The target is a bacterial Zn-ribbon domain-containing OB-fold protein.

Target sequence: MAKHDYDFSNLNPTATVLRKLDPIVIEKPRAPIHIHTYGGESPFFRGLTEGKLLATRCVNKKCKPAGKEGHVFLPPRVYCPDCLERTEWIDVTERARKTARIHTHITVAHPGAFNRVPIPCELISVEIEGVSTIIMSQLRGAKPEIGMPIEPVFETAHPTFTILDLAWVPRKA

Starting nanobody, numbered sequentially along the chain: QVQLVESGGGLVQAEGSLRLSCLVSGDFSEYTTMGWYRQAPGKQREFVARIEPFGDTDYADSVRGRFTISKDNSKKTLYLQMGSLQPEDTAVYYCRLNGDPPYWGQGTQVTVSS

Predicted structure:
Amino acid sequence: MAKHDYDFSNLNPTATVLRKLDPIVIEKPRAPIHIHTYGGESPFFRGLTEGKLLATRCVNKKCKPAGKEGHVFLPPRVYCPDCLERTEWIDVTERARKTARIHTHITVAHPGAFNRVPIPCELISVEIEGVSTIIMSQLRGAKPEIGMPIEPVFETAHPTFTILDLAWVPRKA
Amino acid sequence: QVQLVESGGGLVQAEGSLRLSCLVSGDFSEYTTMGWYRQAPGKQREFVARIEPFGDTDYADSVRGRFTISKDNSKKTLYLQMGSLQPEDTAVYYCRLNGDPPYWGQGTQVTVSS
């Protein structure tokens, strides 16, 4: 049987004891580094850096209603949450430019502990014709109103490869 | 409207190679999933290969390692390089572009003789 060696050397950073007895009080600084992969959703974030809004659609005939196209997911889902089959990518950028509207909104006046969006900011949910789900994002350049026509804008010059590469502005007539 | 035209099919001996092409015309987005499907006589159409936006690929187990999907966005063309062909690969091959609704080509016949 193979013996498994496990290195614990970096799991418990040194703590500073601030009080030794009853109760023991320590200071243990934490600077977590989060390494994430977007996995199969990576095309969404890369699309934002190229000015594209990419969704996924369930193409399983057994899942969709007769005579209708399958659900379109934005944010994208690599597997359909209903049938668990692989979805396919669809570009909804132009559909968003033509049909996106504010569904709900809130003004964020104070940042959370880890927010990096300048405040105050207008946080919105966005509905797009033919998209089955709603995406959360930010509105720039206006006070939000429910039903307001909007269009996407993209940070393509200095992209972060995060959702911050997407924002929304009022749609020009 | 979007049109898909397959070419490159034909008769080939077992262990041979063919390259299929699919020319896409019309107003479409290259940022969508594209793929190849095939239908053998008396069978249902089956998935062969797909290419995602930005180049990630996926293959049916029966063709993995033998077939390679690729695209050239400047030529608006989807390719399927088929190697080590076997009689079981005999089918009409269709290209597909995900859209609303999805688009299909008319198909190209591939026949692999023993």

All structures and binding outcomes here are computed predictions, and nothing has been measured.

## Mutant 1

Y31->N with T32->Y, applied to CDR1 of the starting nanobody, yields a far looser predicted binder. In the parent, Y31 hydrogen-bonds to target E50 and lies against K52, L54 and D91, while binder T32 hydrogen-bonds to the backbone of target W89. The mutant cannot be placed reliably. Losing a ring at 31 or crowding position 32 could each be responsible.

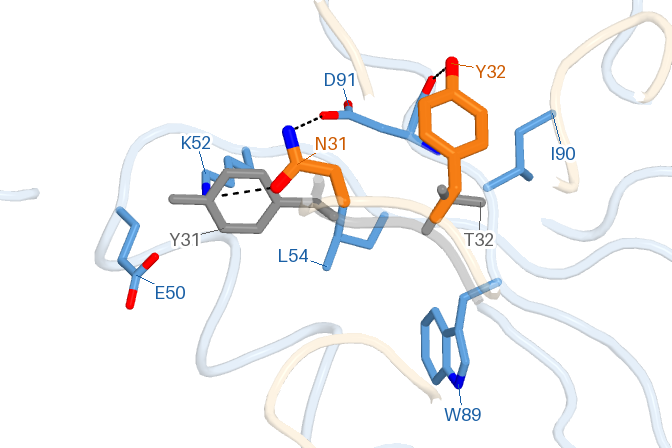
Y31->N and T32->Y near target E50, L54 and W89, with old side chains gray, new ones orange and target residues blue. The close-ups each come from a single predicted structure, whose polar contacts are dashed; only those that persist from model to model count as bonds in the text.

## Mutant 2

Y31->D with D58->G likely makes the binder much looser than the parent. The new aspartate forms a salt bridge with target K52 and still touches L54, but sits close to the target's acidic E50 and D91. In CDR2, glycine gives up the salt bridge from D58 to target R86, and binder F54 also loses contact with target L54. Repulsion and the missing bridge may both contribute.

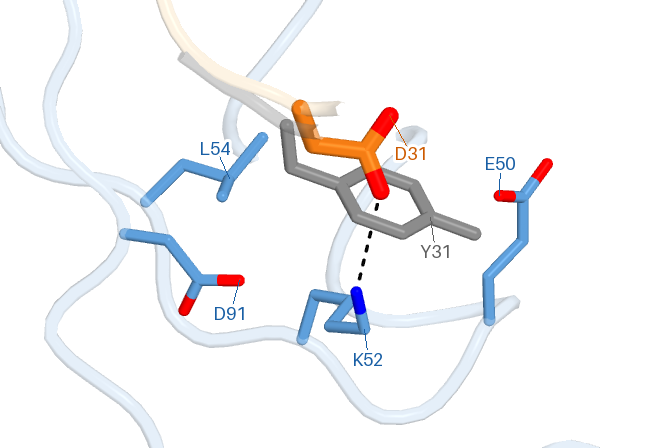
Y31->D among target E50, K52, L54 and D91.

## Mutant 3

With Y31->F and P53->A, predicted binding goes down sharply. Phenylalanine keeps the ring but lacks the hydroxyl that bonds to target E50, and alanine replaces a CDR2 proline resting on target W89. No dependable pose emerges. Proline also restricts the backbone, so its removal may loosen the loop, though this pair cannot separate the two effects.

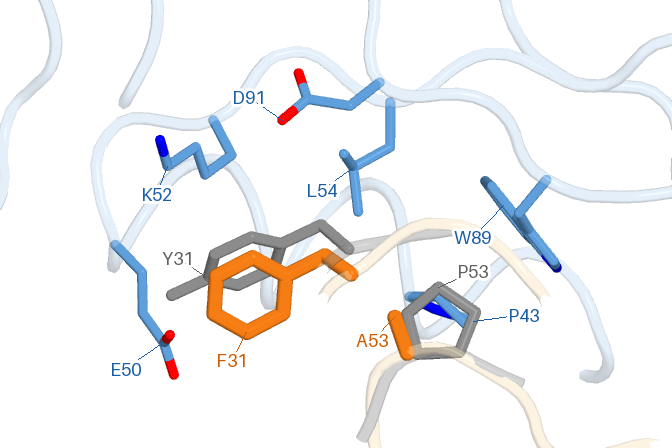
Y31->F and P53->A, laid onto the parent's pose, near target E50, L54 and W89.

## Mutant 4

S29->T with E52->T yields a much weaker binder in the model. The parent's S29 hydrogen-bonds to target D91, and its E52 pairs with target R86 while leaning on W89. Threonine adds a branch at 29 and removes both reach and charge at 52. The mutant's placement is too uncertain to show which matters.

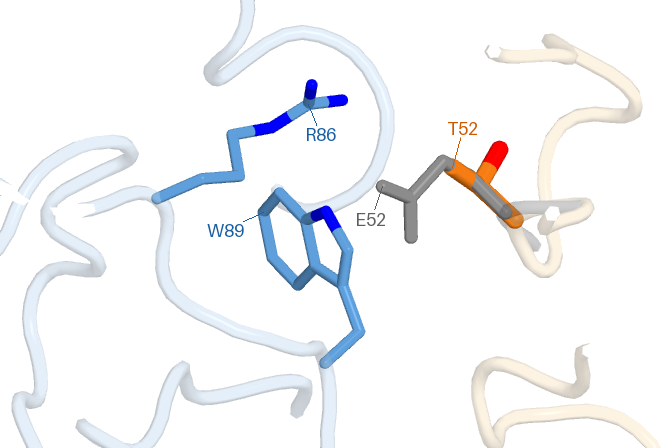
E52->T, laid onto the parent's pose, beside target R86 and W89.

## Mutant 5

E52->D with N98->L is expected to make the binder far looser than the parent. In CDR3, N98 hydrogen-bonds to the backbone of target E88 and W89, which a leucine side chain cannot do. Aspartate keeps the charge at 52 but has less reach toward target R86. Both are plausible costs, although there is no trustworthy pose to check them against.

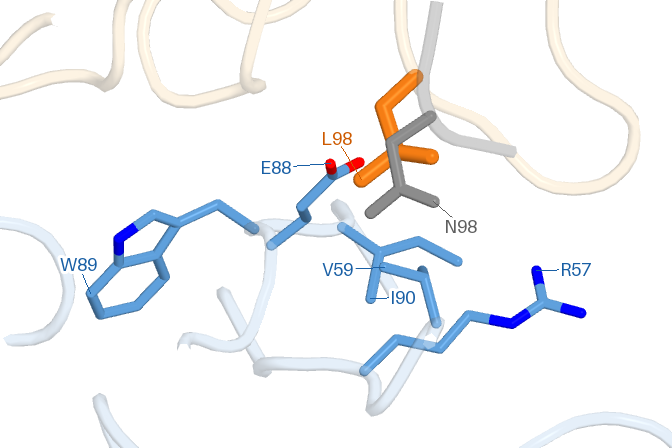
N98->L near target R57, E88, W89 and I90.

## Mutant 6

With S29->K and F54->Y, computed binding falls steeply. Binder F54, in CDR2, nestles against P43, R46, G47 and E50 of a target helix, along with nearby L54. An added hydroxyl may fit poorly there, while lysine replaces the small serine that bonds to target D91. The mutant has no convincing placement, so neither explanation is established.

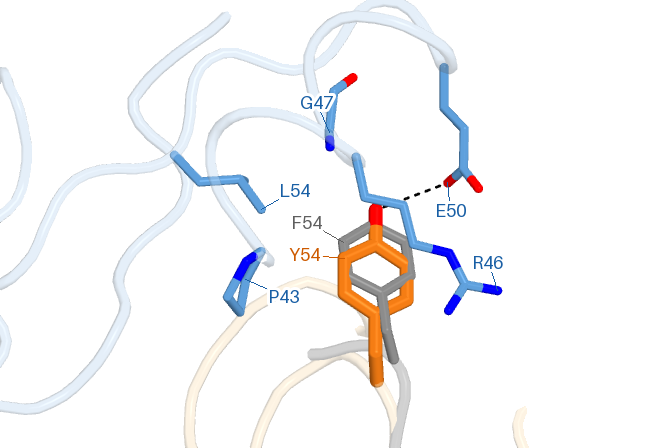
F54->Y against target P43, R46, G47, E50 and L54.

## Mutant 7

G99->H with P102->I, applied to CDR3, yields a tighter predicted binder, which becomes the parent. H99 keeps the backbone hydrogen bond that glycine makes to target R57. Position 102 goes from grazing target R57 and E69 to grazing R57 and V59. These contacts do little to explain the gain, which might come from altered loop shape or flexibility.

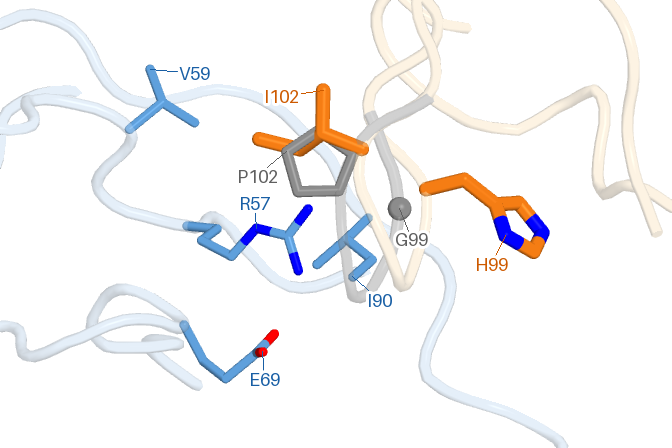
G99->H and P102->I near target R57, V59, E69 and I90.

## Mutant 8

Y31->F with R96->K likely leaves the binder neither tighter nor looser, and the parent is kept. F31 lies against target E50, K52 and L54 without the tyrosine's hydrogen bond, and binder K96 preserves the salt bridge to target E88. The hydroxyl at 31 therefore looks dispensable. That casts suspicion on P53->A in mutant 3, although the parents differ.

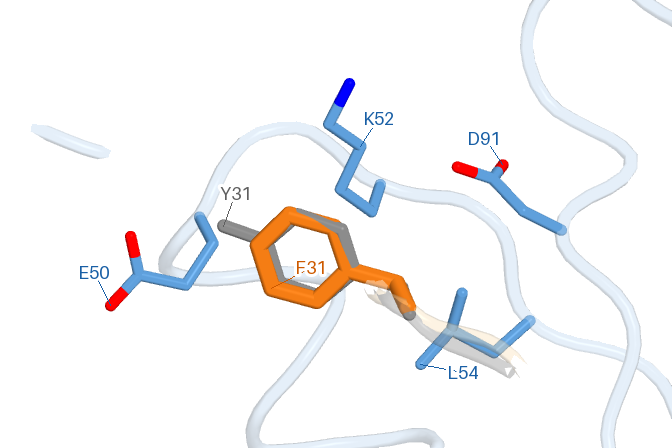
Y31->F beside target E50, K52, L54 and D91.

## Mutant 9

With T33->M and D100->R, modelled binding goes far down. Methionine still touches target E88 but loses both of threonine's hydrogen bonds to the W89 backbone. At binder position 100, salt bridges with target R57 and R95 give way to like charges at close range. A new bridge to target E69 and packing against I90 and R95 apparently cannot offset the combined losses.

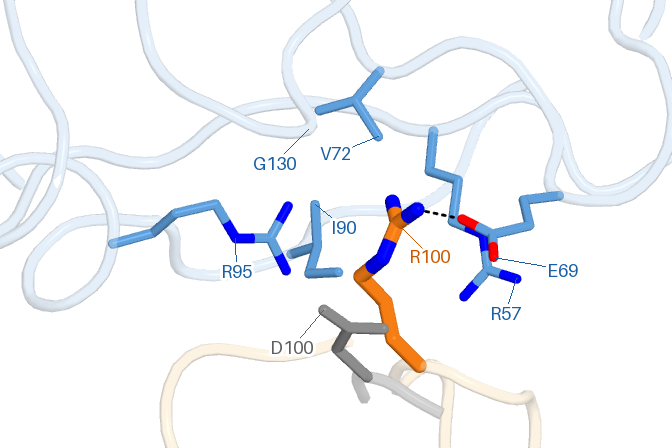
D100->R near target R57, E69, I90 and R95.

## Mutant 10

E52->L with I102->T yields a binder predicted to be about equivalent to the parent, and neither substitution is kept. L52 stays against target W89 but gives up the salt bridge to R86. Binder T102 replaces glancing contacts with hydrogen bonds to target R57 and E69. A loss and a gain may cancel, or both may be small.

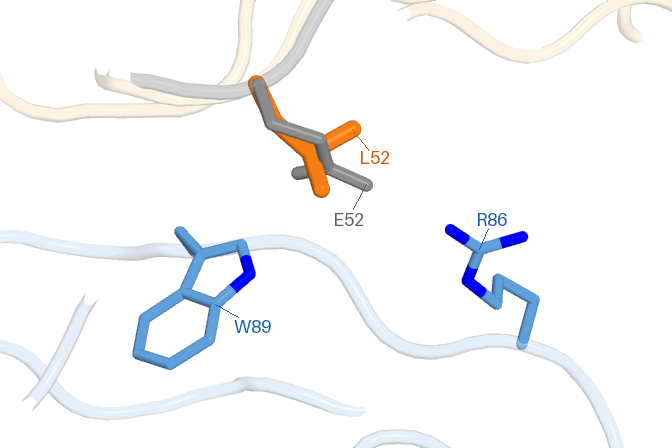
E52->L beside target R86 and W89.

## Mutant 11

T33->E with F54->P likely makes the binder much looser than the parent. T33 lies against target E88, so glutamate there would bring two acids together. Proline at 54 removes the aromatic ring that covers the target helix and may distort CDR2. Both readings are inferences, since the mutant has no reliable pose.

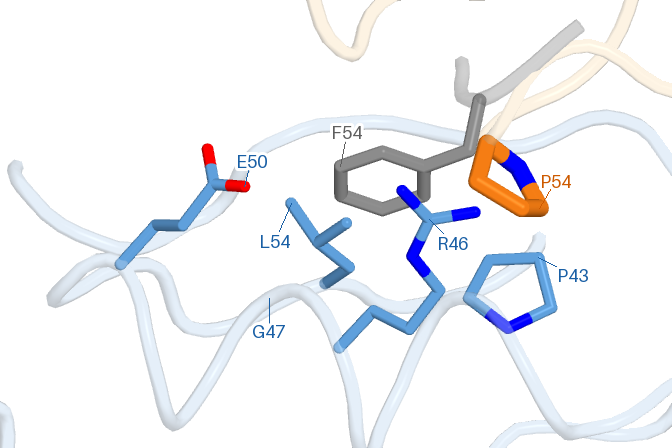
F54->P, laid onto the parent's pose, near target P43, R46, G47, E50 and L54.

## Mutant 12

With F28->Y and P101->R, predicted binding goes up, and both substitutions pass into the parent. Position 28 makes no lasting target contact before or after, and R101 only brushes target R57 and E69, where proline has no steady partner.

The larger shifts are elsewhere. Binder N98 gains a hydrogen bond to target E88 and contact with I90, losing its bond to the W89 backbone. Binder D100 gains a backbone hydrogen bond to target R57 but loses its bridge to R95, and framework Y37 loses its bond to target E88. CDR3 may be settling differently, but these trades do not clearly explain the improvement.

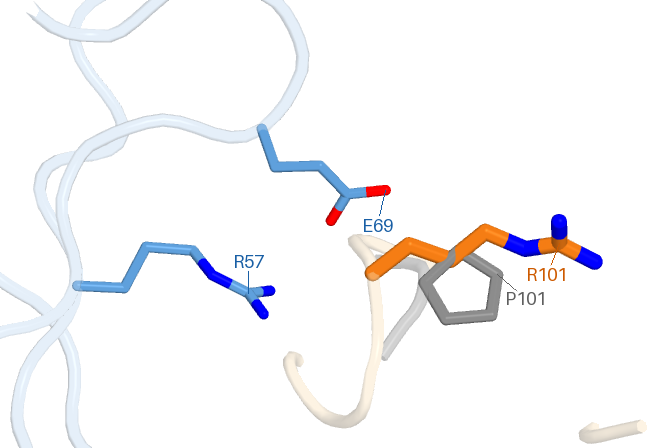
P101->R near target R57 and E69.

## Mutant 13

T32->V with H99->Q yields a binder modelled as roughly equal to the parent, which stays. Valine, similar in shape to threonine, trades a hydrogen bond to the target's W89 backbone for nonpolar contact with I90. Binder Q99 retains the backbone bond to target R57, as glycine and histidine do, so that contact seems to need no particular side chain.

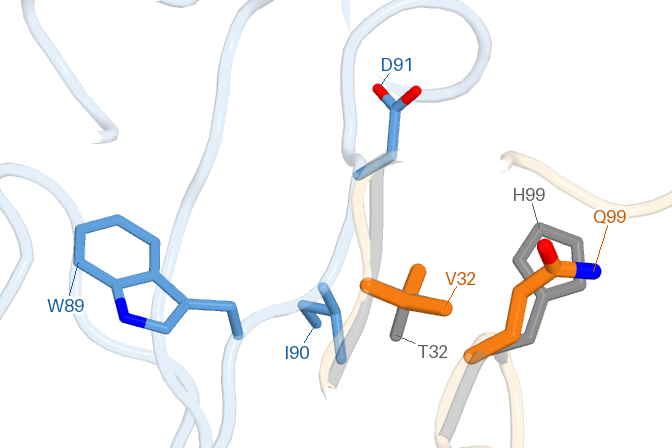
T32->V and H99->Q, with target W89, I90 and D91.

## Mutant 14

Y31->N with F54->Q is predicted to make the binder far looser than the parent. Both original rings contact target E50 and L54, with binder Y31 extending to target K52 and binder F54 to target P43. Small polar amides probably cannot replace that broad packing surface, and the model finds no settled position for the mutant.

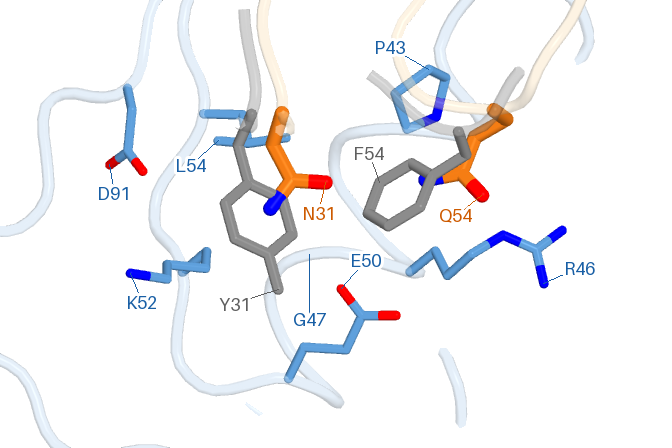
Y31->N and F54->Q near target P43, E50, K52 and L54.

## Mutant 15

With S29->Y and T32->R, computed binding drops heavily. Y29 loses serine's hydrogen bond to target D91 and finds no steady replacement. Binder R32 loses the bond to the target's W89 backbone and merely skims W89, I90 and D91. Given the tolerance for valine in mutant 13, size may matter more than hydrogen bonding at 32, though the loss could also come from position 29.

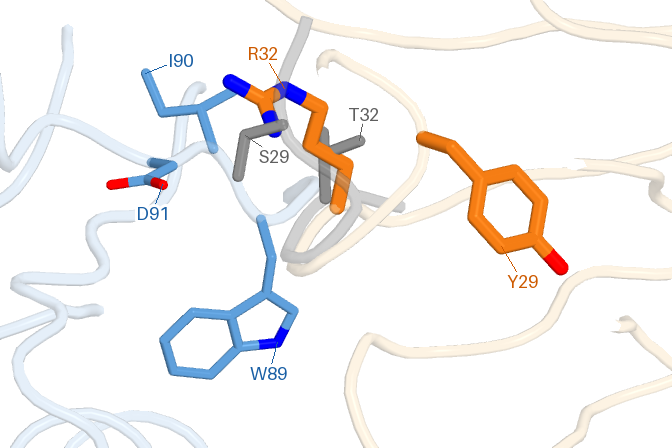
S29->Y and T32->R beside target W89, I90 and D91.

## Mutant 16

R50->Y with E52->Y, applied to CDR2, yields a looser predicted binder. Y50 removes a positive charge near target R86 and both touches and hydrogen-bonds to E88. Binder Y52 rests on target W89 but forfeits the bridge to R86. Mutant 10 loses that bridge with no net cost, so the contacts alone do not explain this decline; two added rings may be hard to accommodate.

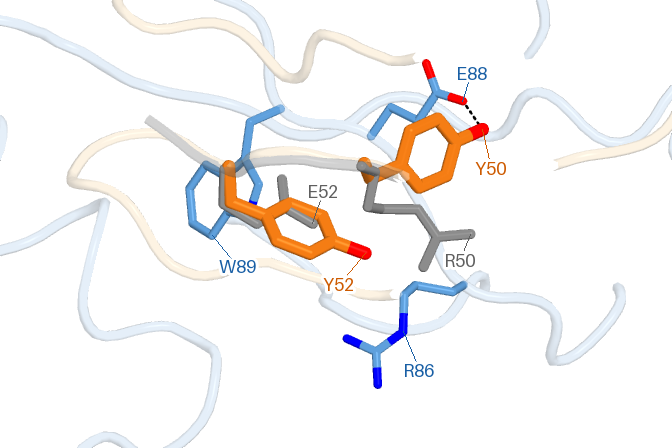
R50->Y and E52->Y near target R86, E88 and W89.

## Mutant 17

R50->F with F54->R likely makes the binder much looser than the parent. Phenylalanine at 50 would relieve the like-charge pairing with target R86, but arginine at 54 would replace a well-packed ring with a positive charge near target R46. The latter seems the likelier cost, though the pose is uncertain.

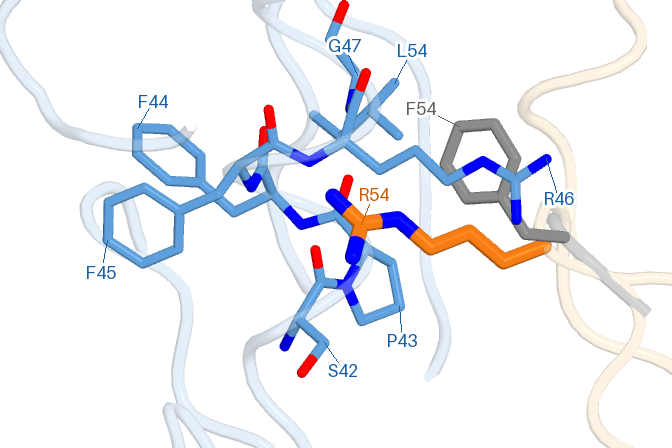
F54->R, laid onto the parent's pose, near target P43, R46, G47 and L54.

## Mutant 18

With T33->F and F54->R, expected binding goes down sharply. The ring against the target helix is again lost, and a bulky residue replaces the threonine that bonds to the target's W89 backbone. No reliable complex is predicted. Every mutant that changes F54 fares far worse, suggesting an anchor, but each carries a second substitution.

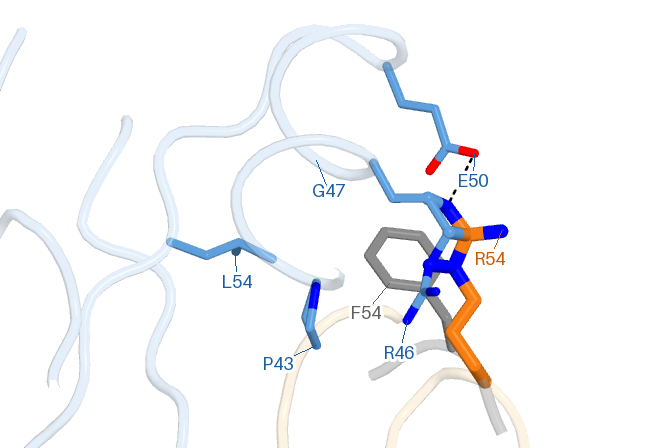
F54->R beside target P43, R46, G47, E50 and L54.

## The resulting design

The best design is mutant 12, which carries F28->Y, G99->H, P101->R and P102->I. It is predicted to bind far better than the starting nanobody, with a confidently modelled interface.

Final sequence: QVQLVESGGGLVQAEGSLRLSCLVSGDYSEYTTMGWYRQAPGKQREFVARIEPFGDTDYADSVRGRFTISKDNSKKTLYLQMGSLQPEDTAVYYCRLNHDRIYWGQGTQVTVSS

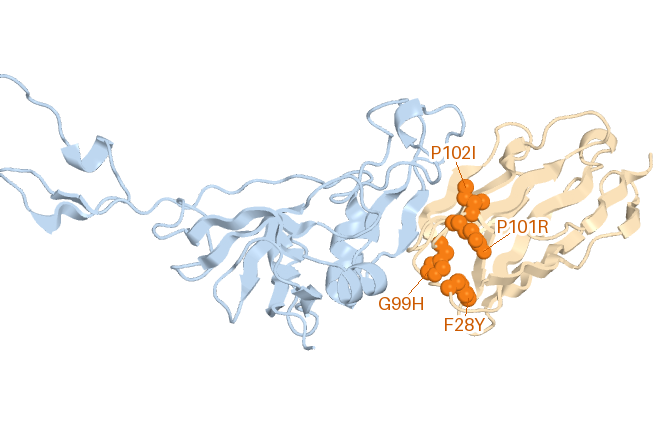
The final complex, with the target pale blue, the binder pale orange and side chains that differ from the start as orange spheres.

## What the predictions favor

All substitutions come in pairs, so preferences at single positions are inferred. The predictions favor two aromatic anchors on the binder: phenylalanine at 54 against the target helix around P43 to E50, with binder P53 beside it, and tyrosine or phenylalanine at 31 against target K52 and L54. Along the target strand from E88 to D91, they favor compact binder residues, namely S29, threonine or valine at 32, T33 and N98, plus a positive charge at 96 facing target E88.

Binder E52 and D58 pair with target R86, although leucine at 52 is tolerated alongside T102. Both predicted gains involve CDR3 positions among 99, 101 and 102, near target R57, V59 and E69, making this the most promising region to vary while keeping D100.

The predictions argue against replacing binder F54 or P53, putting small polar or acidic residues at 31, adding bulk at 29, 32 or 33, making 98 nonpolar, or placing a positive charge at 100 beside target R57 and R95.